Reading a helical binder against a Bet v I-family protein

An arginine sits on a target helix between greasy and polar neighbours, offering a positive charge and a long side chain to whatever lies across from it. The target is a Bet v I/Major latex protein domain-containing protein from Aristolochia. The binder is an 89-residue miniprotein that meets it mostly through its first helix, with a few contacts from its second. All structures here are computed models, and every stated effect on binding comes from a computed interface score, not from an experiment.

Target sequence: MHGHLVSDLEIRAPAERVWECYSTLELTDVVRHFLAPFVEKIDVVQGDGKAGTILDITFVEGTPGVRHYQEKFIVVDDATRVKTADAIQGGYHELGFALYRVTFQILDKDADSCIVKSTIDYEIDDDKASNASFVSTAVLDILGRAVEQHIAQKKLETAA
Starting design: VRRLRLRIHKIEVEIELLEHMIEFAHNEINILQGKGKVSAADRARIAKLRAGIEERKARIGELRALLAKVQRELRRAQRRAARNGEPDN

The two are predicted to dock like this:
């Protein structure tokens, strides 16, 4: 079974600043600070946030669905502001996903805002298709709002 | 006004996260209960998921009360800024 989910989220921050956050390990700082109720630990196994980076992600005890997985950044392209990451190990594979791929693209809107387009492409074994209920762009949108908050907080800190 | 807006946004993000976790907990319970053979481990997992749902609902309630309080503070700050000719930032 194949699936494709897309969500467009408007962020009140300039596209280049938002891309800087998504295209570097600054994004892991956002996760650690703003998503702590959900993410117990995020470790950089290798890389600096560009293509080839591997993250090891552990969710808090009692998390439904996926509790741990590793993802690898396949594409981090500054020219198109596209980032693609694949689950390579752990919970998604254990639930029957042969493919679990997240793509972010940061699209222009105006000087002080942009669109974060989040895409999930997945392939799951037919006999485990009920586990597709754990595929949602909602967490990706929550991450985008956390990025918005992070950028706004940084601006306030530098203005003080 | 900016500090209060940031505080509101942070509270809203946490509420959304908790609501998402509750939704996924219900999904996992439904999957476990729909199995042809529900093991003792499955029943223990369901009980843990249900306890987590109640804990997260309680936390959401606390956050919604805090949100309402901070929203009132924001409205006061906005009224003060408007009287002084300051931007609503």

The arginine is R145. Near it on the target lie I142, A146 and Q149. Further along the site come F134 and S133, and the loops add L35, P37, F38, P64 and G65. The starting design is the first reference. Each design below changes the current reference, and a design predicted to be better replaces it.

Problem. Take L17Y + L49Y. In the reference, L17 on helix 1 packs against the target's L35, P37 and F38, while L49 on helix 2 rests on P64. Were the binder to carry both mutations, how would it fare against the target?

Solution. Likely far worse than the reference, which stays. The model finds no trustworthy placement for this design, so no new contacts can be read. Tyrosine is bulkier than leucine and adds a polar hydroxyl, which may suit these greasy spots poorly, but the pair does not show which mutation matters more.

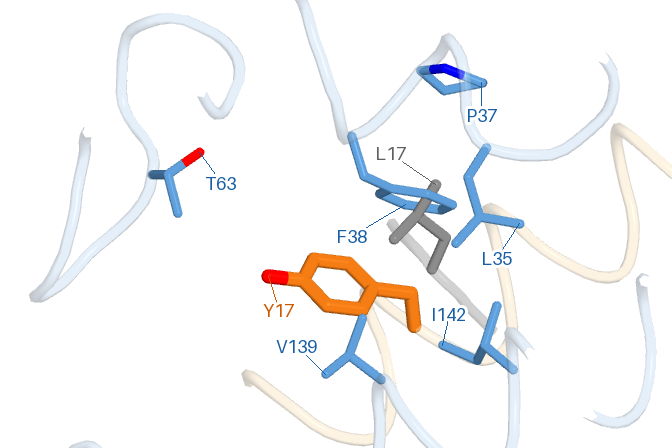
Close-up of L17Y near target residues L35, P37 and F38, with the old side chain in gray, the new one in orange and the target in blue. Here and below, any dashes link polar atoms that lie close in one sampled model; only those that persist from model to model count as bonds in the text.

Problem. Next is E16Q + N27F, both on helix 1. E16 packs on I142 and forms a salt bridge with R145. The side chain of N27 hydrogen-bonds to the backbone of S133 and packs on S133 and F134. How does this variant fare compared with the reference?

Solution. It is predicted to fare about equally, so the reference stays. Q16 still packs on I142 but has no salt bridge, and F27 still covers S133 and F134 without the hydrogen bond. The packing that remains may make up for the polar contacts that go.

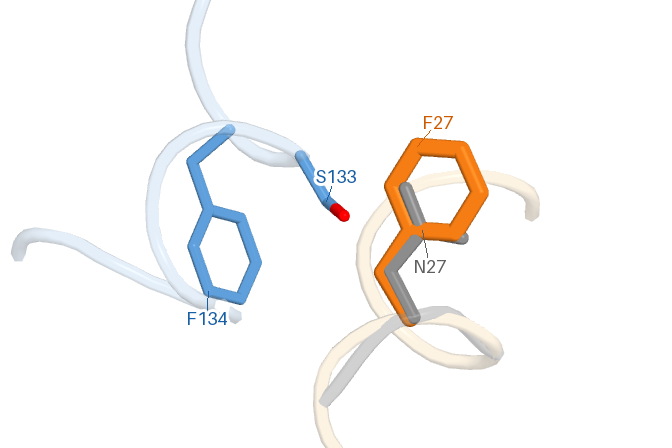
Close-up of N27F with target residues S133 and F134.

Problem. Consider I31L + L49V. I31, on helix 1, packs on S130 and F134; L49, on helix 2, packs on P64. Is this variant a tighter or a looser binder than the reference?

Solution. Looser, by prediction, and the reference stays. L31 keeps F134 but not S130, and V49 has no lasting contact with the target. Elsewhere M21 gains P37, while H9 loses its packing on R145, A25 its packing on P64, and N27 its hydrogen bond. Valine is shorter than leucine and may not reach P64.

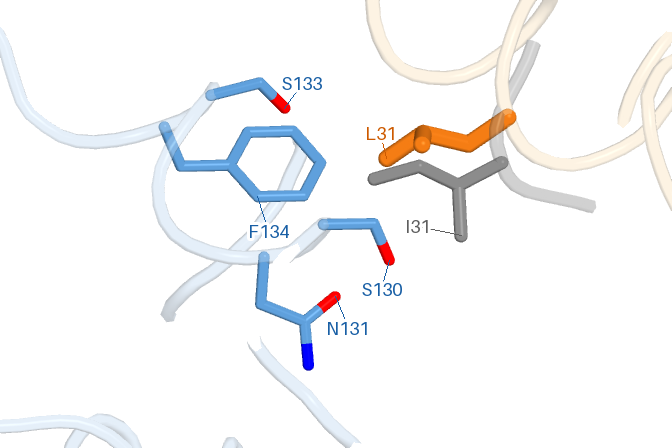
Close-up of I31L with target residues S130, N131, S133 and F134.

Problem. Now H9E + F24M, on helix 1. H9 packs on R145 and Q149 and hydrogen-bonds to E148 and Q149. F24 packs on P64, F134 and S136. Were the binder to carry both, how would it fare?

Solution. Likely better than the reference, so this design becomes the new reference. E9 packs on and hydrogen-bonds to Q149 and forms a salt bridge with the target's R12, though it also sits near the like charge of E148. M24 keeps only P64. The new salt bridge may help, but the contacts as a whole do not clearly explain the gain.

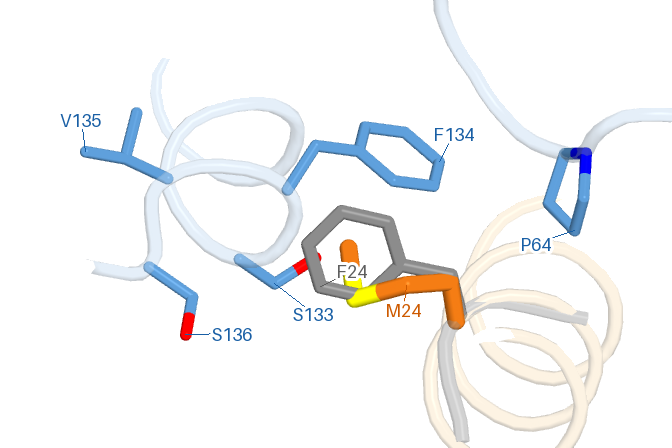
Close-up of F24M with target residues P64, F134 and S136.

Problem. Try L6I + E28M on helix 1. L6 now packs on A152 and Q153. E28 packs on P64 and F134, and its side chain hydrogen-bonds to the backbone of G65. How does the variant fare against the target?

Solution. It is predicted to fare far worse, and the reference stays. I6 touches A152 and L156. M28 keeps P64 and F134 but cannot make the hydrogen bond to G65. N27 and R45 also lose hydrogen bonds, to the backbones of S133 and T63, and I31 loses S130. Methionine's lack of a polar group is a plausible part of the cost.

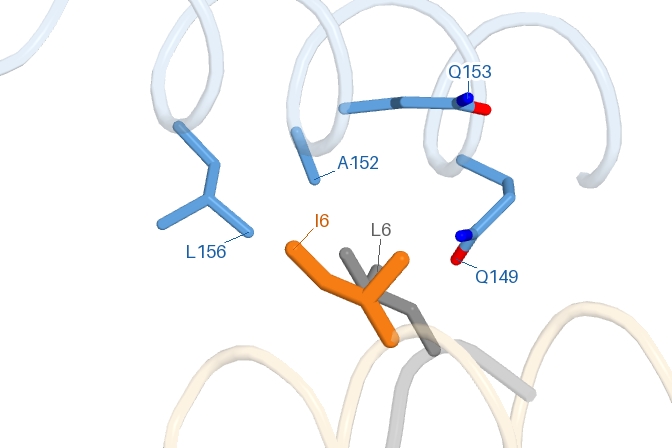
Close-up of L6I with target residues Q149, A152, Q153 and L156.

Problem. The same two positions change again in L6F + E28R. L6 packs on A152 and Q153; E28 packs on P64 and F134 and hydrogen-bonds to the backbone of G65. Tighter or looser than the reference?

Solution. Far looser, by prediction; the reference stays. F6 packs on A152, Q153 and L156, but R28 keeps only F134. R56 gains a hydrogen bond to the backbone of G62, while R3 loses L156, E9 its salt bridge with R12, and K10 its hydrogen bond to H33. Since F6 gains packing, the reversed charge at position 28 is the likelier source of trouble, though the pair does not prove it.

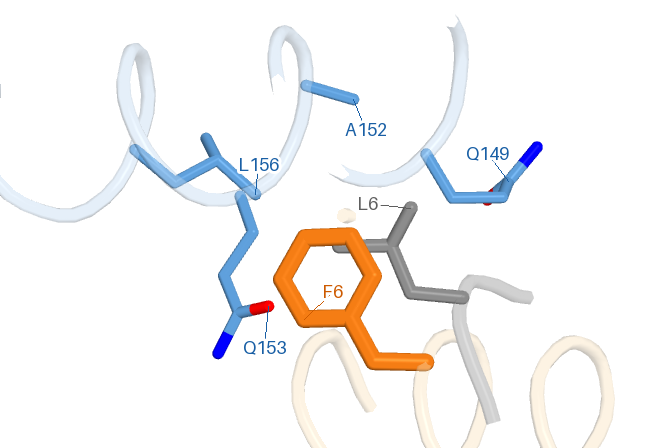
Close-up of L6F with target residues Q149, A152, Q153 and L156.

Problem. L6F returns with a different partner, H20R. L6 packs on A152 and Q153, and H20, midway along helix 1, packs on A138 and V139. Were the binder to carry both, how would it fare?

Solution. Likely worse than the reference, which stays. F6 touches only Q153 this time. R20 hydrogen-bonds to the backbone of F134 but no longer packs on A138 or V139. A charged side chain is probably a poor match for those two nonpolar residues.

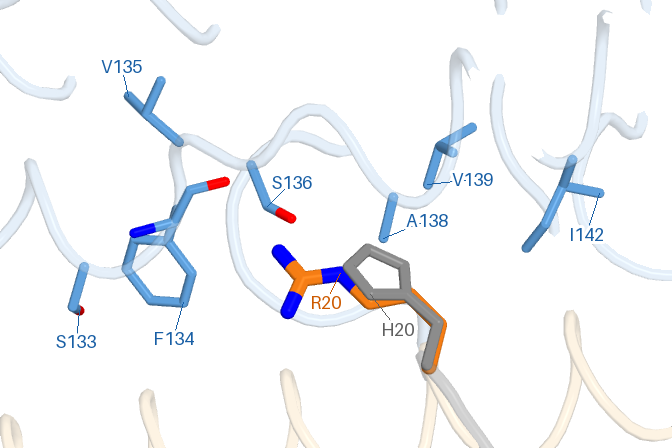
Close-up of H20R with target residues F134, A138 and V139.

Problem. In L6A + R56K, L6 packs on A152 and Q153, and R56 on helix 2 only grazes G62. How does this variant fare against the reference?

Solution. About equally, by prediction, so the reference stays. A6 scarcely meets Q153, and K56 has no stable contact. R3 loses L156, R45 its hydrogen bond to the backbone of T63, and K48 its salt bridge with E61. The contacts do not explain why so many losses cost so little; perhaps this edge of the interface contributes modestly.

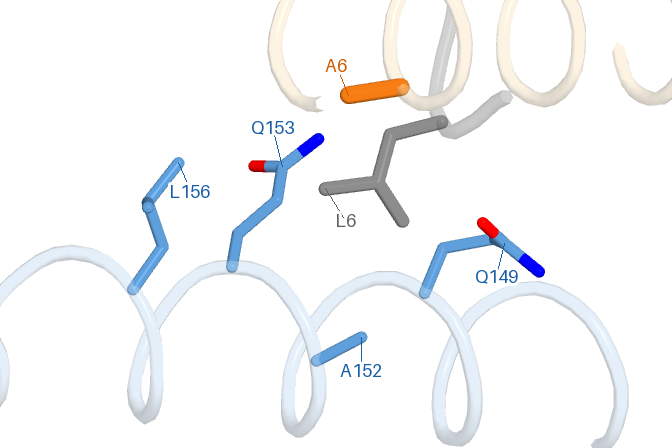
Close-up of L6A with target residues Q149, A152, Q153 and L156.

Problem. Take E28Q + L49K. E28 packs on P64 and F134 and hydrogen-bonds to the backbone of G65; L49 packs on P64. Is the variant a tighter or a looser binder?

Solution. Far looser, by prediction, and the reference stays. Q28 keeps P64 alone, and K49 finds no stable partner. M21 gains T63 and R56 hydrogen-bonds to the backbone of G62, but N27 loses its hydrogen bond and I31 loses both S130 and F134. Lysine's charge may be out of place beside a proline, though glutamine's share of the loss cannot be separated.

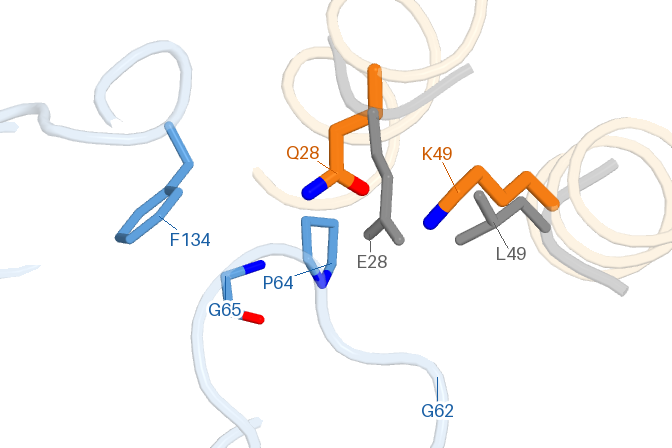
Close-up of E28Q and L49K with target residues G62, P64, G65 and F134.

Problem. N27L + E28Y changes two neighbours on helix 1. N27 packs on S133 and hydrogen-bonds to its backbone; E28 packs on P64 and F134 and hydrogen-bonds to the backbone of G65. How would the binder fare?

Solution. Likely far worse than the reference, which stays. L27 still packs on S133 and Y28 on P64 and F134, but both hydrogen bonds are gone. M21 gains P37, while I31 loses S130, R45 its hydrogen bond to T63, and L49 its packing on P64. Packing alone does not seem to replace the polar contacts here.

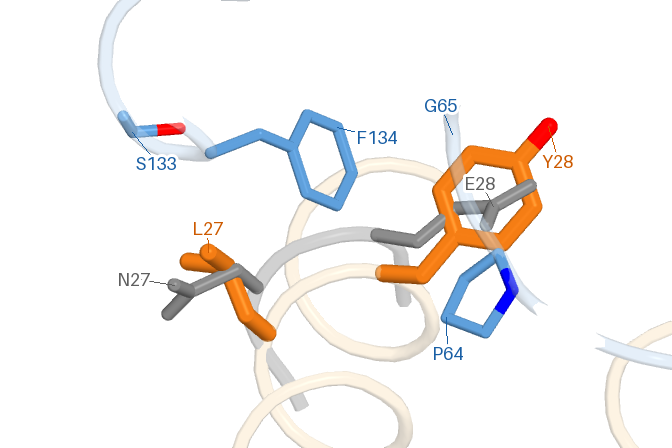
Close-up of E28Y and N27L with target residues P64, G65, S133 and F134.

Problem. Consider E16D + R45H. E16 packs on I142 and forms a salt bridge with R145. R45, on helix 2, hydrogen-bonds to the backbone of T63. How does the variant fare?

Solution. It is predicted to fare about equally, and the reference stays. D16 keeps both the packing and the salt bridge, while H45 has no lasting contact. V13 gains R145 and M21 gains P37. Aspartate carries the same negative charge as glutamate, which may be why R145 remains satisfied.

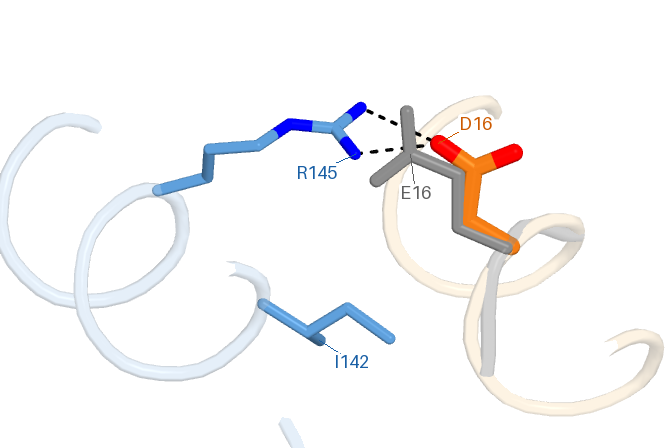
Close-up of E16D with target residues I142 and R145.

Problem. Next, A25L + R56K. A25 on helix 1 packs on P64, and R56 on helix 2 grazes G62. Tighter or looser than the reference?

Solution. Neither; predicted affinity matches the reference, which stays. L25 still packs on P64, and K56 makes no stable contact. M21 gains P37. N27 gains F134 and still hydrogen-bonds to S133, though no longer to its backbone, while E28 loses G65 and F134. Leucine's extra bulk reaches no new target residue, which may be why it brings no gain.

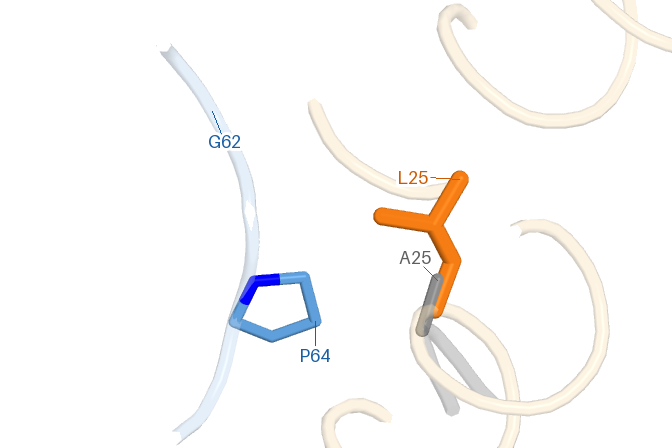
Close-up of A25L with target residues G62 and P64.

Problem. E9F + M21R changes two helix 1 positions. E9 forms a salt bridge with R12, contacts Q149 and sits near E148; M21 packs on F38. Were the binder to carry both, how would it fare?

Solution. Likely better than the reference, so it becomes the new one. F9 packs on F34, R145, A146 and Q149. R21 packs on F38 and V60, and its side chain hydrogen-bonds to the backbone of E61. L6 gains F34 and Q149 but loses A152, V13 gains I142, R3 loses L156, and H20 loses A138. A large aromatic group plausibly suits F34 and R145, though R21 may share the credit.

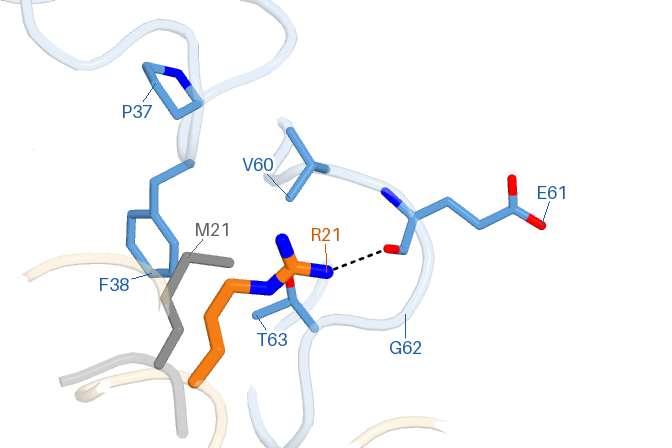
Close-up of M21R with target residues F38, V60 and E61.

Problem. In A25G + I31N, A25 now only brushes P64, and I31 packs on S130 and F134. How does this variant fare against the reference?

Solution. About equally, by prediction; the reference stays. G25 still brushes P64. N31 gives up F134 but packs on S130, hydrogen-bonds to its backbone, and also hydrogen-bonds to N131 and S133. E28 and R56 gain hydrogen bonds to the backbones of G65 and G62. The polar gains may offset the lost greasy contact.

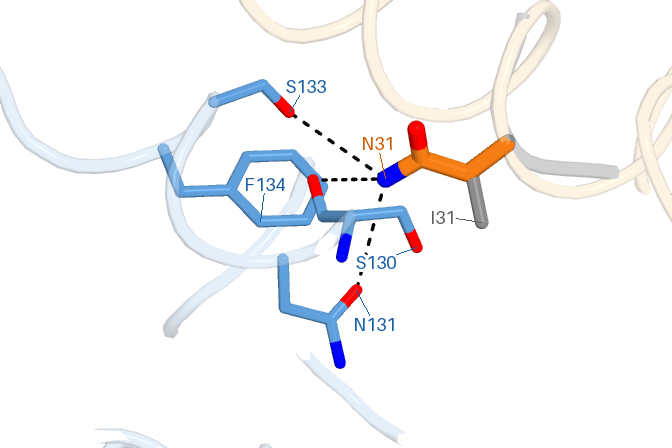
Close-up of I31N with target residues S130, N131, S133 and F134.

Problem. V13F + E16Y places two rings on helix 1. V13 packs on I142; E16 packs on I142 and forms a salt bridge with R145. Is the variant a tighter or a looser binder?

Solution. Far looser, by prediction, and the reference stays. F13 reaches F34, L35, I142 and A146, while Y16 keeps I142 without the salt bridge. R21 gains P64 and a hydrogen bond to the backbone of G62, and E28 gains P64. L6 loses F34 and Q153, and F9 loses A146. The larger F13 may be crowding those neighbours.

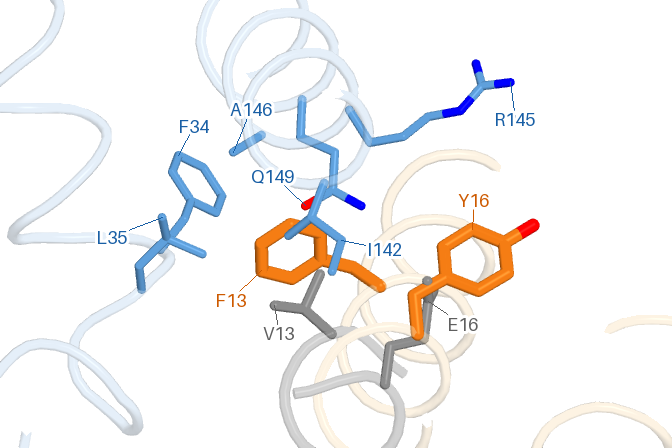
Close-up of V13F and E16Y with target residues F34, L35, I142, R145 and A146.

Problem. E16D returns, now with N27S. E16 packs on I142 and pairs with R145; N27 packs on S133 and hydrogen-bonds to its backbone. How would the binder fare?

Solution. Likely on par with the reference, which stays. D16 packs on I142, this time without the salt bridge. S27 keeps the hydrogen bond and packs on S133 and F134. Serine is small but still polar, which may be enough at this spot.

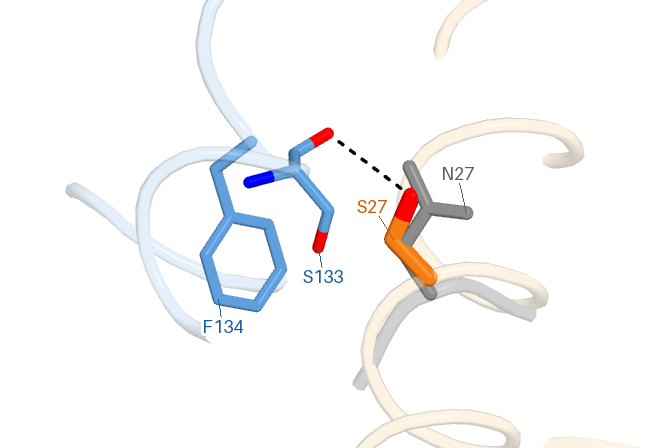
Close-up of N27S with target residues S133 and F134.

Problem. Take L17W + R45F. L17 packs on L35, P37, F38 and I142, and R45 barely meets P64. How does the variant fare?

Solution. It is predicted to fare far worse, and the reference stays. W17 packs on F38, T63, V139 and I142 but leaves L35 and P37; F45 has no stable contact. E12 gains a salt bridge with R145, V13 gains F38 and H20 gains A138, while L6 loses Q153 and K10 loses H33 altogether. Tryptophan may simply be too large for leucine's place.

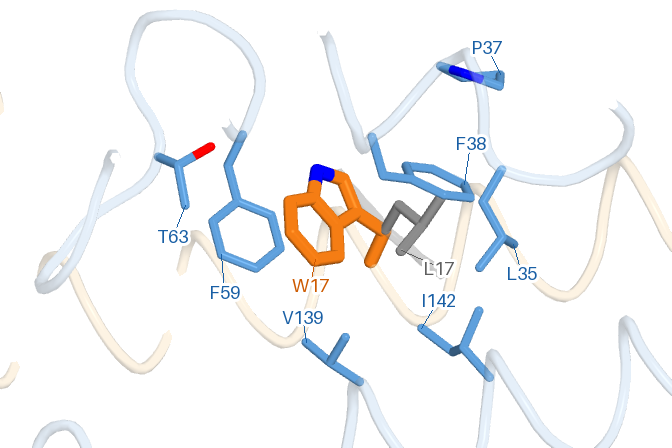
Close-up of L17W with target residues L35, P37, F38, T63, V139 and I142.

Problem. Finally, L17F + I31E. L17 packs on L35, P37, F38 and I142; I31 packs on S130 and F134. Tighter or looser than the reference?

Solution. Far looser, by prediction, so the reference stands. F17 packs on F38, V139 and I142 but not L35 or P37, and E31 only skims S130 and S133. E14 gains F38, R21 gains P64, R56 hydrogen-bonds to the backbone of G62, and H20 loses F38. A charged E31 probably makes a poor partner for F134, while F17 may add its own cost.

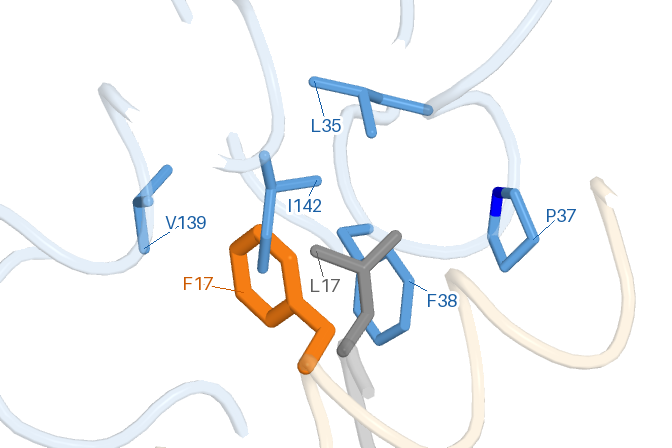
Close-up of L17F with target residues L35, P37, F38, V139 and I142.

The overall best is therefore the design that carries H9F + M21R + F24M relative to the start. It is predicted to be far better than the starting design.

Best design: VRRLRLRIFKIEVEIELLEHRIEMAHNEINILQGKGKVSAADRARIAKLRAGIEERKARIGELRALLAKVQRELRRAQRRAARNGEPDN

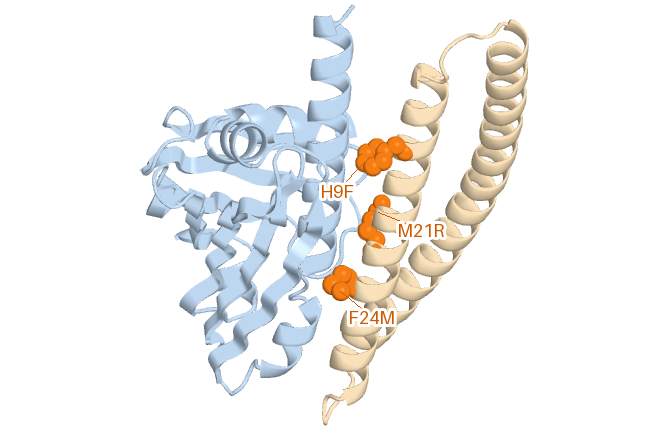
The whole final complex, with the target in pale blue, the binder in pale orange and the side chains that differ from the start as orange spheres.

What does this target want from a binder? The predictions favor a first helix that is greasy at its centre and polar at chosen points. Position 17 favors leucine against L35, P37, F38 and I142: tyrosine, tryptophan and phenylalanine all appear in much weaker designs, though always with a partner mutation. Position 28 favors glutamate near P64, G65 and F134, since every replacement tried there falls in a much weaker design, again never alone. Position 9 favors a large aromatic beside F34 and R145, and position 21 a long, positively charged side chain that reaches E61's backbone; the two arrive together and share the credit. Methionine is accepted at position 24, but its own effect is not isolated.

Other positions look more forgiving. Position 16 tolerates glutamate, aspartate or glutamine beside I142 and R145, and position 27 tolerates asparagine, serine or phenylalanine by S133. Position 31 accepts isoleucine or asparagine, while glutamate there is suspect. Changes at 25 and 56 matter little in the pairs tried. The predictions advise against oversized rings at 17, a lost or reversed charge at 28, and, more tentatively, arginine at 20, phenylalanine at 13 and any tested replacement of L49.